# Shaping a nanobody against the molybdopterin synthase sulfur carrier subunit

Target sequence: MKPITVLYFASIRTHLGIEQESFPAPSTLSKVKAEIVSRHPDDKTKSILEGCMWSVGDEMADEDEDGDKEIKGGVVVAVIPPVSGG

Starting nanobody sequence: QVQLVETGGGLVQPGGSLKLSCAASGSISSFAIRGWYRQAPGKQRELVATMVGGLEIDSEDSVKGRFTISRDNAKNTVYLQMNSLKPEDTAVYYCNALSTKDGIEEYWGQGTQVTVSS

Structure prediction before any mutation:
């Protein structure tokens, strides 16, 4: 089964120093978020993720409403922190 | 399937402005990740700005406050408004699109030259 690919943007990309990371499939957005925090347990990562937006497969996702929906293998999830300054 | 074409490049004096356009043909979601990158001679290609669904989501620190990414969904076109141009901004500017529904499908334009020189 193809993994889920997470793409990092803005402050999370800069903070982690990586542009993408692979996660087991199938999953959900809530599980992907939790796994990111597990792999990167520092407080700054948690803070950035609490303020970010998400996209799943070219659709914007709402963590509260879409958090438990299945994400299949091969799907890409984007982590989109707010852009400050500008 | 998807083709991207950049226009709007040229020669401009320092302090000047240019607006680059990136028209997409073919079937691409309005929520695909769109971006501008640039490559100066002898350097690696670098991020300039990216957006999703009409929202800028990333930009390079040296262009913040000077460059603005925007889009016109009806024309399927993304723009880069470049103000207060400096000689250091001289590069070939590329637009791209990332389709993320089934893995990453990456599309690039052929580039447009921007030269900032007095």
């Amino acid at each position: 089964m193809k993994p889920i690919t997470v793409l990092y943007f803005a402050s999370i990309r800069t903070h982690l120093g990586i542009e993408q990371e692979s996660f087991p499939a199938p999953s959900t957005l809530s599980k992907v978020k939790a796994e990111i925090v597990s792999r990167h347990p520092d407080d700054k990562t948690k803070s950035i993720l609490e303020g970010c937006m998400w996209s799943v497969g070219d659709e914007m996702a709402d963590e509260d409403e879409d958090g438990d929906k299945e994400i299949k293998g091969g799907v890409v999830v984007a982590v989109i922190p707010p852009v400050s300054g500008g | 399937q998807v083709q991207l074409v950049e226009t709007g490049g040229g020669l401009v004096q320092p302090g000047g402005s240019l607006k680059l356009s990136c028209a997409a043909s073919g079937s691409i979601s309005s929520f695909a990740i769109r971006g501008w990158y640039r490559q100066a001679p002898g350097k690696q290609r670098e991020l300039v700005a990216t957006m999703v669904g009409g929202l800028e989501i990333d930009s390079e620190d040296s262009v913040k406050g000077r460059f603005t990414i925007s889009r016109d969904n009806a024309k399927n076109t993304v723009y880069l408004q470049m103000n207060s141009l400096k000689p250091e901004d001289t590069a070939v500017y590329y637009c791209n699109a990332l389709s993320t529904k089934d893995g990453i499908e990456e599309y690039w334009g052929q580039g447009t030259q921007v030269t900032v020189s007095s």

The target was the sulfur carrier subunit of molybdopterin synthase from Agaricomycotina. The site lay largely on its strands, which carried the hydrophobic residues L7, F9, M60, V76, A78 and I80 and the acidic E59. Loops supplied K2, A10, G57, D58 and G74, and a helix supplied R13.

All structures and binding outcomes described here were computed, not measured. Each step made one or more replacements in the template, meaning the best design so far. The first template was the starting nanobody, which the model could not place on the target with confidence.

## The CDR2 and CDR3 loops

Step 1 combined V52→P in the binder's CDR2 with D102→A in its CDR3, neither of which had a reliable partner on the target. The variant was predicted to bind worse and was dropped. Its placement was also uncertain, so no contacts could explain the difference.

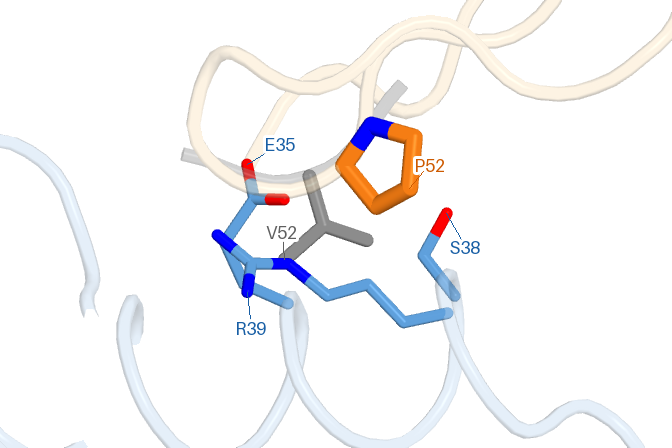
V52→P near target E35, S38 and R39, with the old binder overlaid on the new pose, the old side chain gray, the new one orange and target residues blue. In every panel, a dashed line is a polar contact in that particular model; some don't hold up in repeat predictions, and the text doesn't count them.

Step 2 made G53→L in CDR2 and I104→S in CDR3, again without dependable contacts to start from. This design was far more likely to bind, by the model, and became the template. L53 lay against target D58, E59 and M60, while S104 only grazed target K2. Leucine may have supplied a packing surface that glycine lacked, although the two replacements were not tested separately.

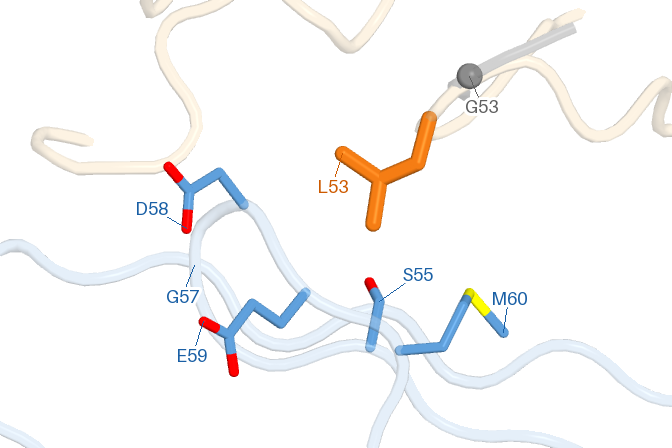
G53→L beside target D58, E59 and M60, with the old binder overlaid on the new pose.

Step 3 paired I57→M with D102→Y. I57 had rested on target F9 and I80, while D102 had formed a salt bridge with target K2 and a backbone hydrogen bond with target G74. Predicted binding was weaker, and the template stayed. M57 kept both partners, but Y102 found no lasting contact. The binder also shifted, taking its I33 off target L7 and pairing its D58, instead of E60, with target R13. Losing the hold at position 102 was a plausible cause, though methionine may have contributed.

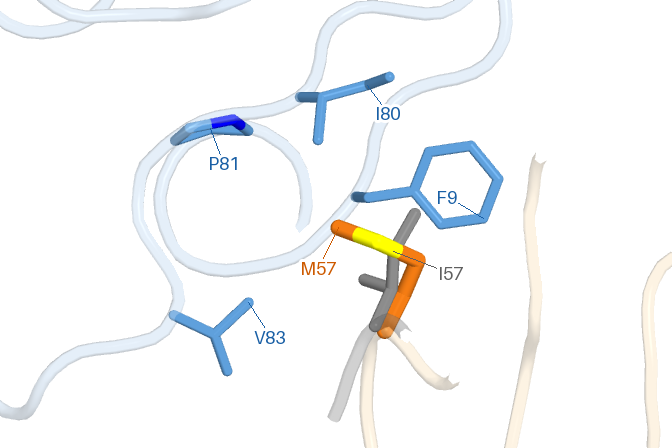
I57→M among target F9, I80, P81 and V83.

Step 4 tried T100→D alone. The threonine had touched target G57 and D58, and its backbone had hydrogen-bonded to that of target V76. The variant was predicted to bind far worse and was discarded. No credible complex formed, perhaps because the new carboxylate was repelled by target D58.

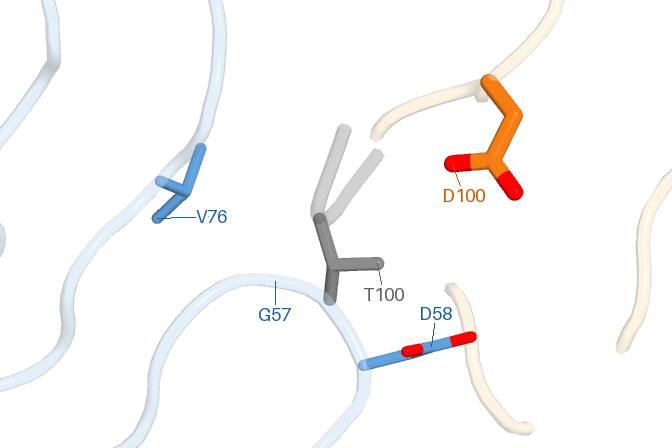
T100→D near target G57, D58 and V76, with the variant overlaid on the earlier design's pose.

## Around target L7, F9 and V76

In step 5, T50→Y was joined by S59→A. T50 had leaned on target F9, whereas S59 had no consistent partner. By the model, the pair was much less likely to bind, and it was not kept. The binder lost its defined position. Tyrosine may have been too bulky beside F9, but an effect of alanine could not be excluded.

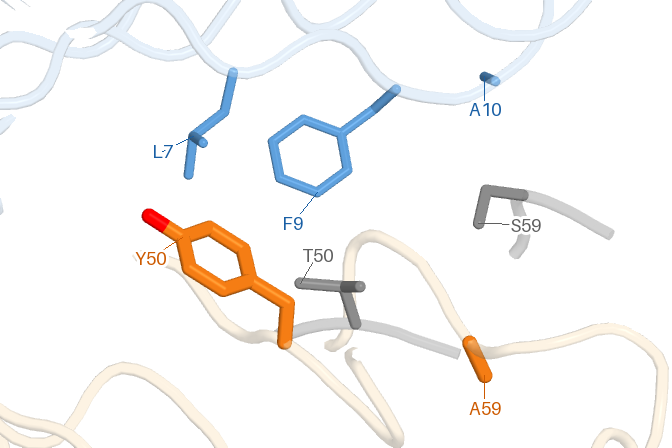
T50→Y and S59→A with target L7, F9 and A10.

Step 6 introduced I33→F in CDR1 together with D102→F. I33 had packed against target L7 and V76, and D102 had held target K2 and G74. Predicted binding was far worse, leaving the template unchanged. The model offered no trustworthy arrangement of the chains. Crowding at position 33, loss of the charge pair at position 102, or both could have been responsible.

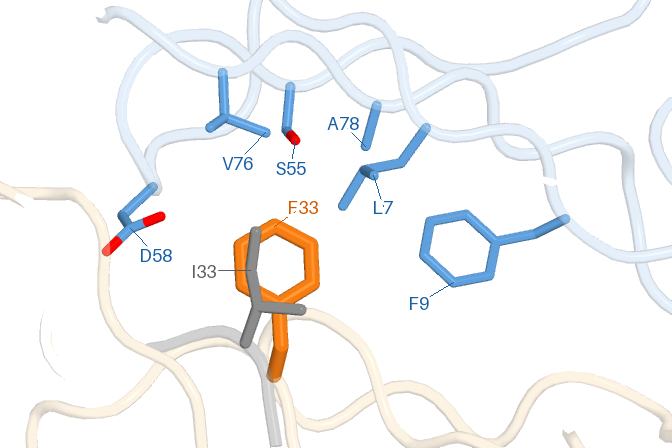
I33→F facing target L7, F9, V76 and A78.

Step 7 made S59→D, at a CDR2 position that had no regular contact with the target. The design was predicted to bind more tightly and became the template. D59 lay against target F9 and hydrogen-bonded to the backbone of target A10. Aspartate reaches farther than serine and readily accepts hydrogen bonds from backbone amides, which probably explained the gain.

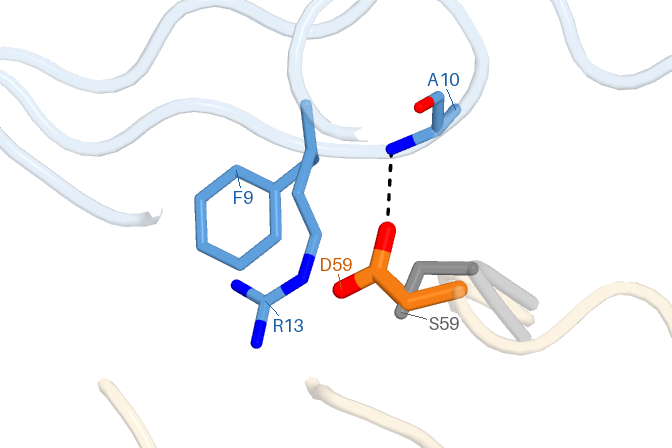
S59→D beside target F9, A10 and R13.

Step 8 tested S99→A in CDR3, where the serine had only brushed target V76. The variant was predicted to bind far more weakly and was set aside. It could no longer be placed reliably, a result that so slight a contact did not explain. The serine hydroxyl may have helped to hold CDR3 in shape.

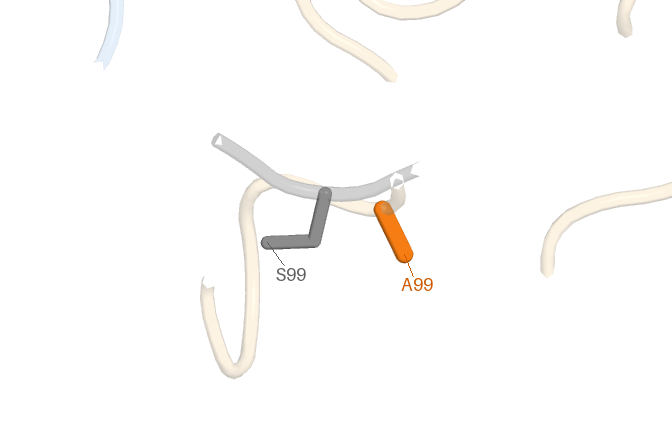
S99→A, with no target residue near enough to be drawn.

Step 9 revisited both positions with D59→I and S99→V. D59 had engaged target F9 and A10, and S99 had sat at the edge of target V76. The model made this variant far less likely to bind, and neither replacement was retained. No convincing complex emerged. Both new side chains lacked hydrogen-bonding groups, and step 8 suggested that losing the serine could have been enough.

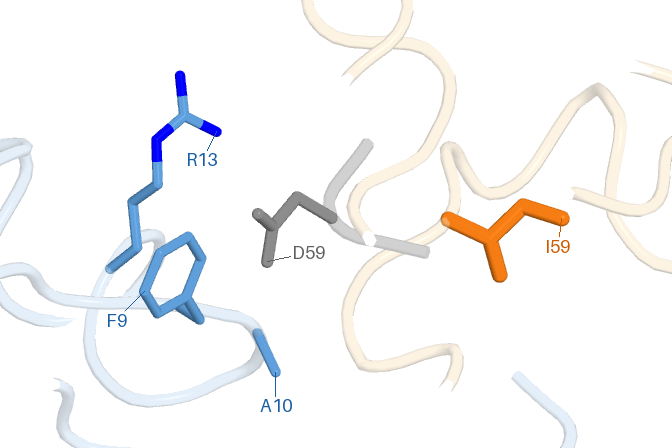
D59→I near target F9, A10 and R13.

## The target's acidic turn and the strands beside it

Step 10 combined I57→V with K101→Y. I57 had covered target F9 and I80, and K101 had formed a salt bridge with target D58. The result was predicted to bind better, and both replacements entered the template. V57 kept the same partners, while Y101 packed against target D58 and hydrogen-bonded to it. Meanwhile the binder's own D58 settled against target F9 and A10, taking over the bond to the A10 backbone from D59. Either the tyrosine's broader contact or this adjustment in CDR2 could have outweighed the lost salt bridge.

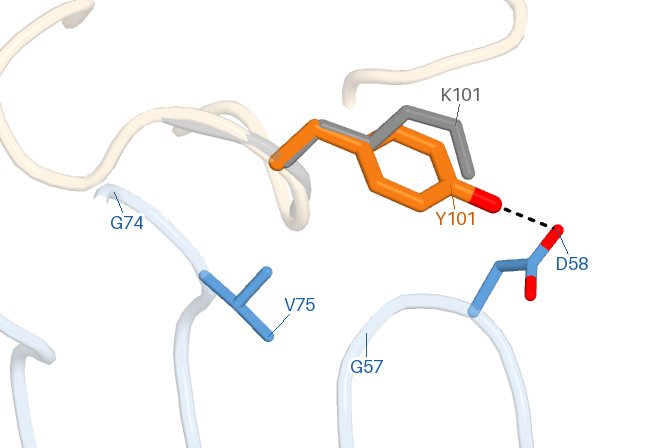
K101→Y with target G57, D58, G74 and V75.

Step 11 made the single replacement T100→Q. In this template, threonine touched target G57 and shared a backbone hydrogen bond with target V76. Tighter binding was predicted, and Q100 was carried forward. It preserved both contacts and also reached target D58. A longer, neutral polar side chain apparently suited this acidic turn, where aspartate had fared badly.

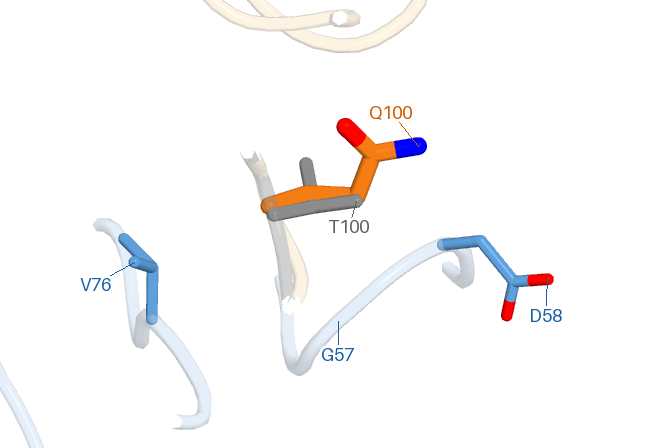
T100→Q alongside target G57, D58 and V76.

Step 12 brought together T50→F and L53→R. T50 had contacted target F9, and L53 had spanned target D58, E59 and M60. The variant was predicted to bind much worse and was rejected. Its position on the target became uncertain. As in step 5, a ring at position 50 may have crowded F9, although losing the leucine was an equally reasonable explanation.

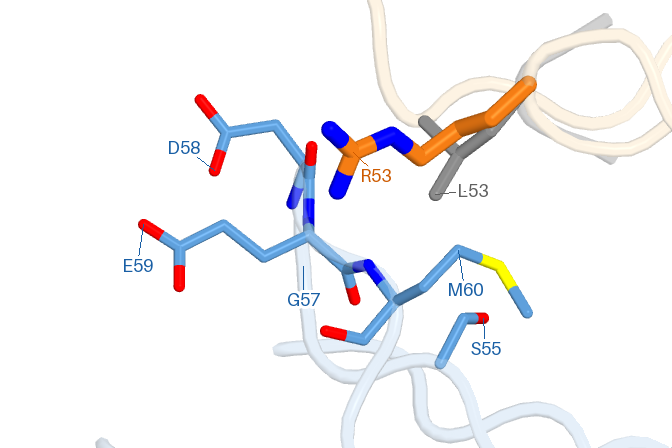
L53→R near target D58, E59 and M60, with the variant overlaid on the earlier design's pose.

## CDR2 from target R13 to M60

Step 13 made D58→E in the binder. This aspartate had packed against target F9 and A10, hydrogen-bonded to the A10 backbone and formed a salt bridge with target R13. Binding became far less likely, by the model, so aspartate stayed. The chains had no dependable arrangement. Since the charge was unchanged, the extra methylene probably put the carboxylate out of register with its partners.

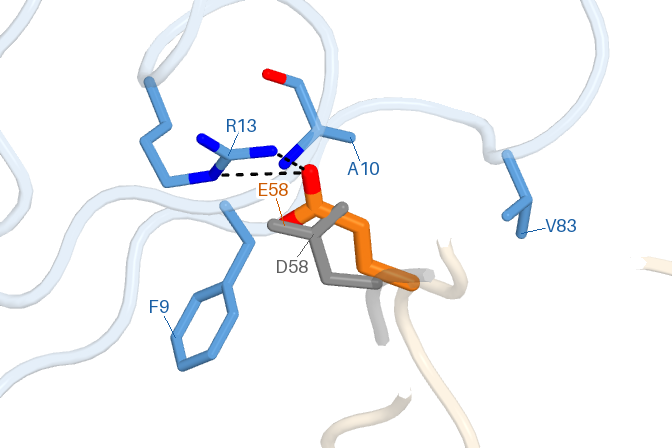
Binder D58→E beside target F9, A10, R13 and V83.

Step 14 tested L53→K, replacing the leucine that lay across target D58, E59 and M60. The variant was predicted to bind much more weakly, and the template was retained. Despite the two nearby acids, lysine gave no well-defined complex. This position seemed to need compact nonpolar packing more than an opposite charge, a reading that also fitted the glycine and arginine designs.

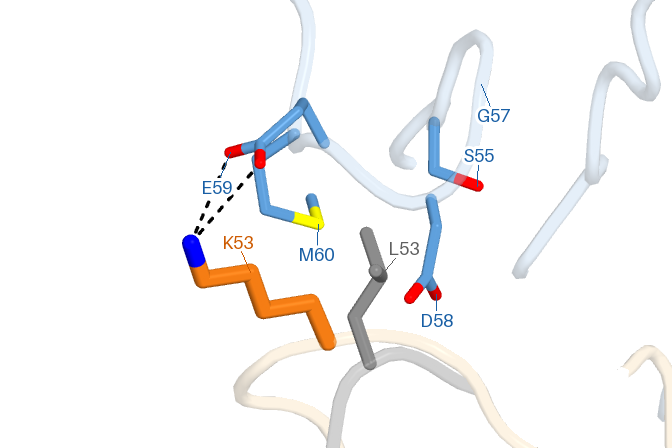
L53→K facing target S55, D58, E59 and M60.

Step 15 coupled I33→L with binder D58→E. The old residues had touched target L7 and V76, and target F9, A10 and R13, respectively. Far worse binding was predicted, and the pair was dropped. The model again could not settle on a placement. Because glutamate alone had done the same, little could be learned about leucine at position 33.

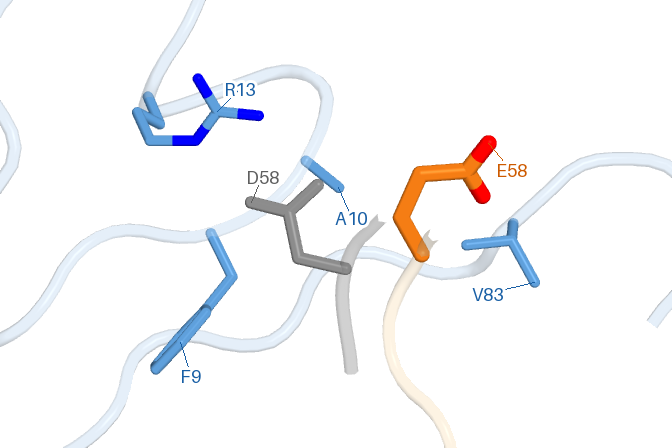
Binder D58→E with target F9, A10 and R13.

## The charged partners: target K2, R13 and D58

Step 16 placed Q100→Y and D102→W in CDR3. Q100 had contacted target G57, D58 and V76, while D102 had paired with target K2 and bonded to target G74. The design was predicted to bind far more weakly and was not adopted. Both aromatic residues kept the local packing and backbone hydrogen bonds, but the K2 salt bridge disappeared. Binder V52 gained target I80, while I33 left target L7 and V76, and binder D58 left target F9. The lost charge, the added bulk or both may have loosened the interface.

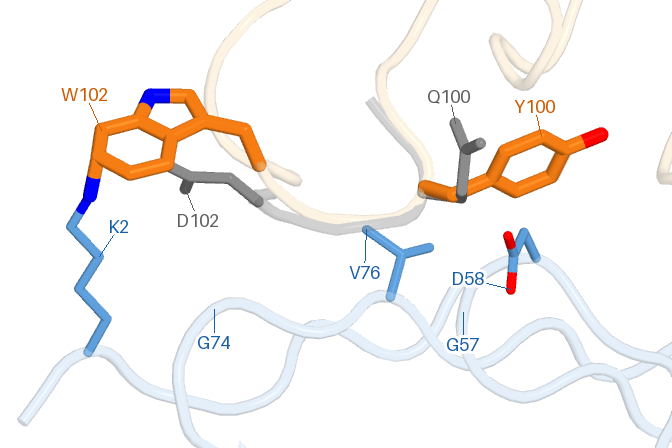
Q100→Y and D102→W with target K2, G57, D58, G74 and V76.

Step 17 made binder D58→Y and Y101→R. The aspartate had held target F9, A10 and R13, and Y101 had hydrogen-bonded to target D58. This variant was much less likely to bind, by the model, and the template stood. R101 formed a salt bridge with target D58, but Y58 had no stable partner. Binder L47, V52 and L55 gained packing, whereas I33 lost both partners and Q100 lost target D58. Removing the aspartate was the likelier cause, though it was not isolated here.

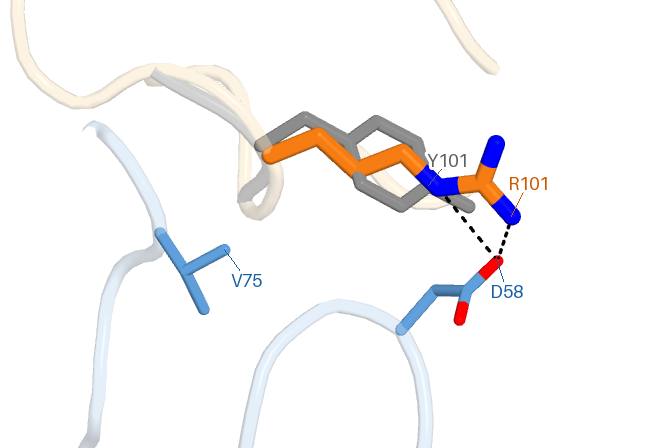
Y101→R near target D58 and V75.

Step 18 combined V57→L with binder D58→K. V57 had sat on target F9 and I80, next to the aspartate's contacts with target F9, A10 and R13. The pair was predicted to bind far worse and was discarded. L57 retained both hydrophobic partners, but K58 made no persistent contact. Lysine cannot accept the backbone hydrogen bond and would tend to repel R13, so it probably mattered more than the leucine.

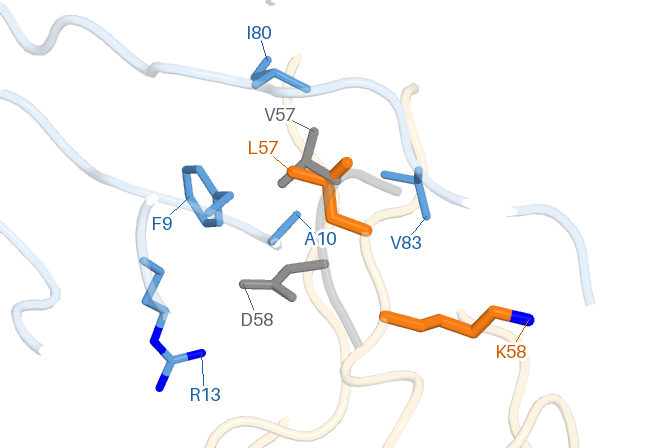
V57→L and D58→K among target F9, A10, R13, I80 and V83.

## The whole interface

The best design was the template established in step 11. It carried G53→L, I57→V, S59→D, T100→Q, K101→Y and I104→S, had a confidently modelled interface, and was predicted to bind far better than the starting nanobody.

Final sequence: QVQLVETGGGLVQPGGSLKLSCAASGSISSFAIRGWYRQAPGKQRELVATMVLGLEVDDEDSVKGRFTISRDNAKNTVYLQMNSLKPEDTAVYYCNALSQYDGSEEYWGQGTQVTVSS

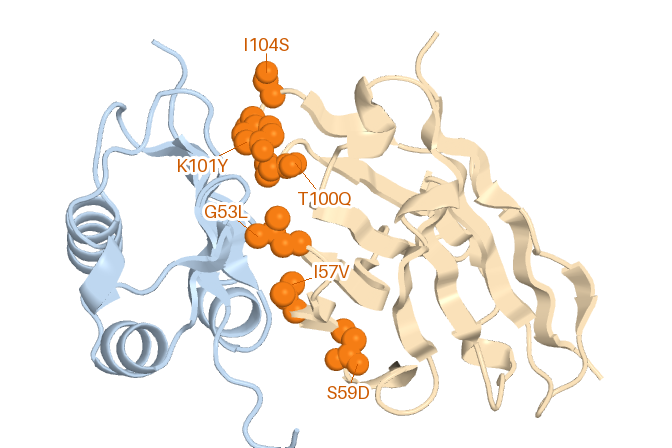
The final complex, with the target pale blue, the binder pale orange and the side chains that differ from the start shown as orange spheres.

The predictions favored modestly sized side chains over the target's hydrophobic strands. Binder I33 and L98 met target L7, while T50, V52 and V57 gathered around target F9, with V57 also reaching I80. At the edge of this patch, the model preferred aspartate at binder position 58, where it joined the target's A10 backbone and R13. D59 helped when introduced, although it was not among the final contacts.

At the target's acidic turn, the favored binder residues were neutral: leucine at 53, glutamine at 100 and, in company with V57, tyrosine at 101. CDR3 also lay backbone to backbone with the target, Q100 bonding to V76 and both D102 and G103 to G74, while the D102 carboxylate paired with target K2.

Single replacements in the binder argued against lysine at 53, glutamate at 58, alanine at 99 and aspartate at 100. Aromatic residues at 33, 50, 58, 100 and 102 also fared poorly, but only in paired replacements, so that warning was less certain. Overall, the predictions favored close-fitting nonpolar groups on the strands, short acidic side chains opposite target K2 and R13, and uncharged packing against the acidic turn.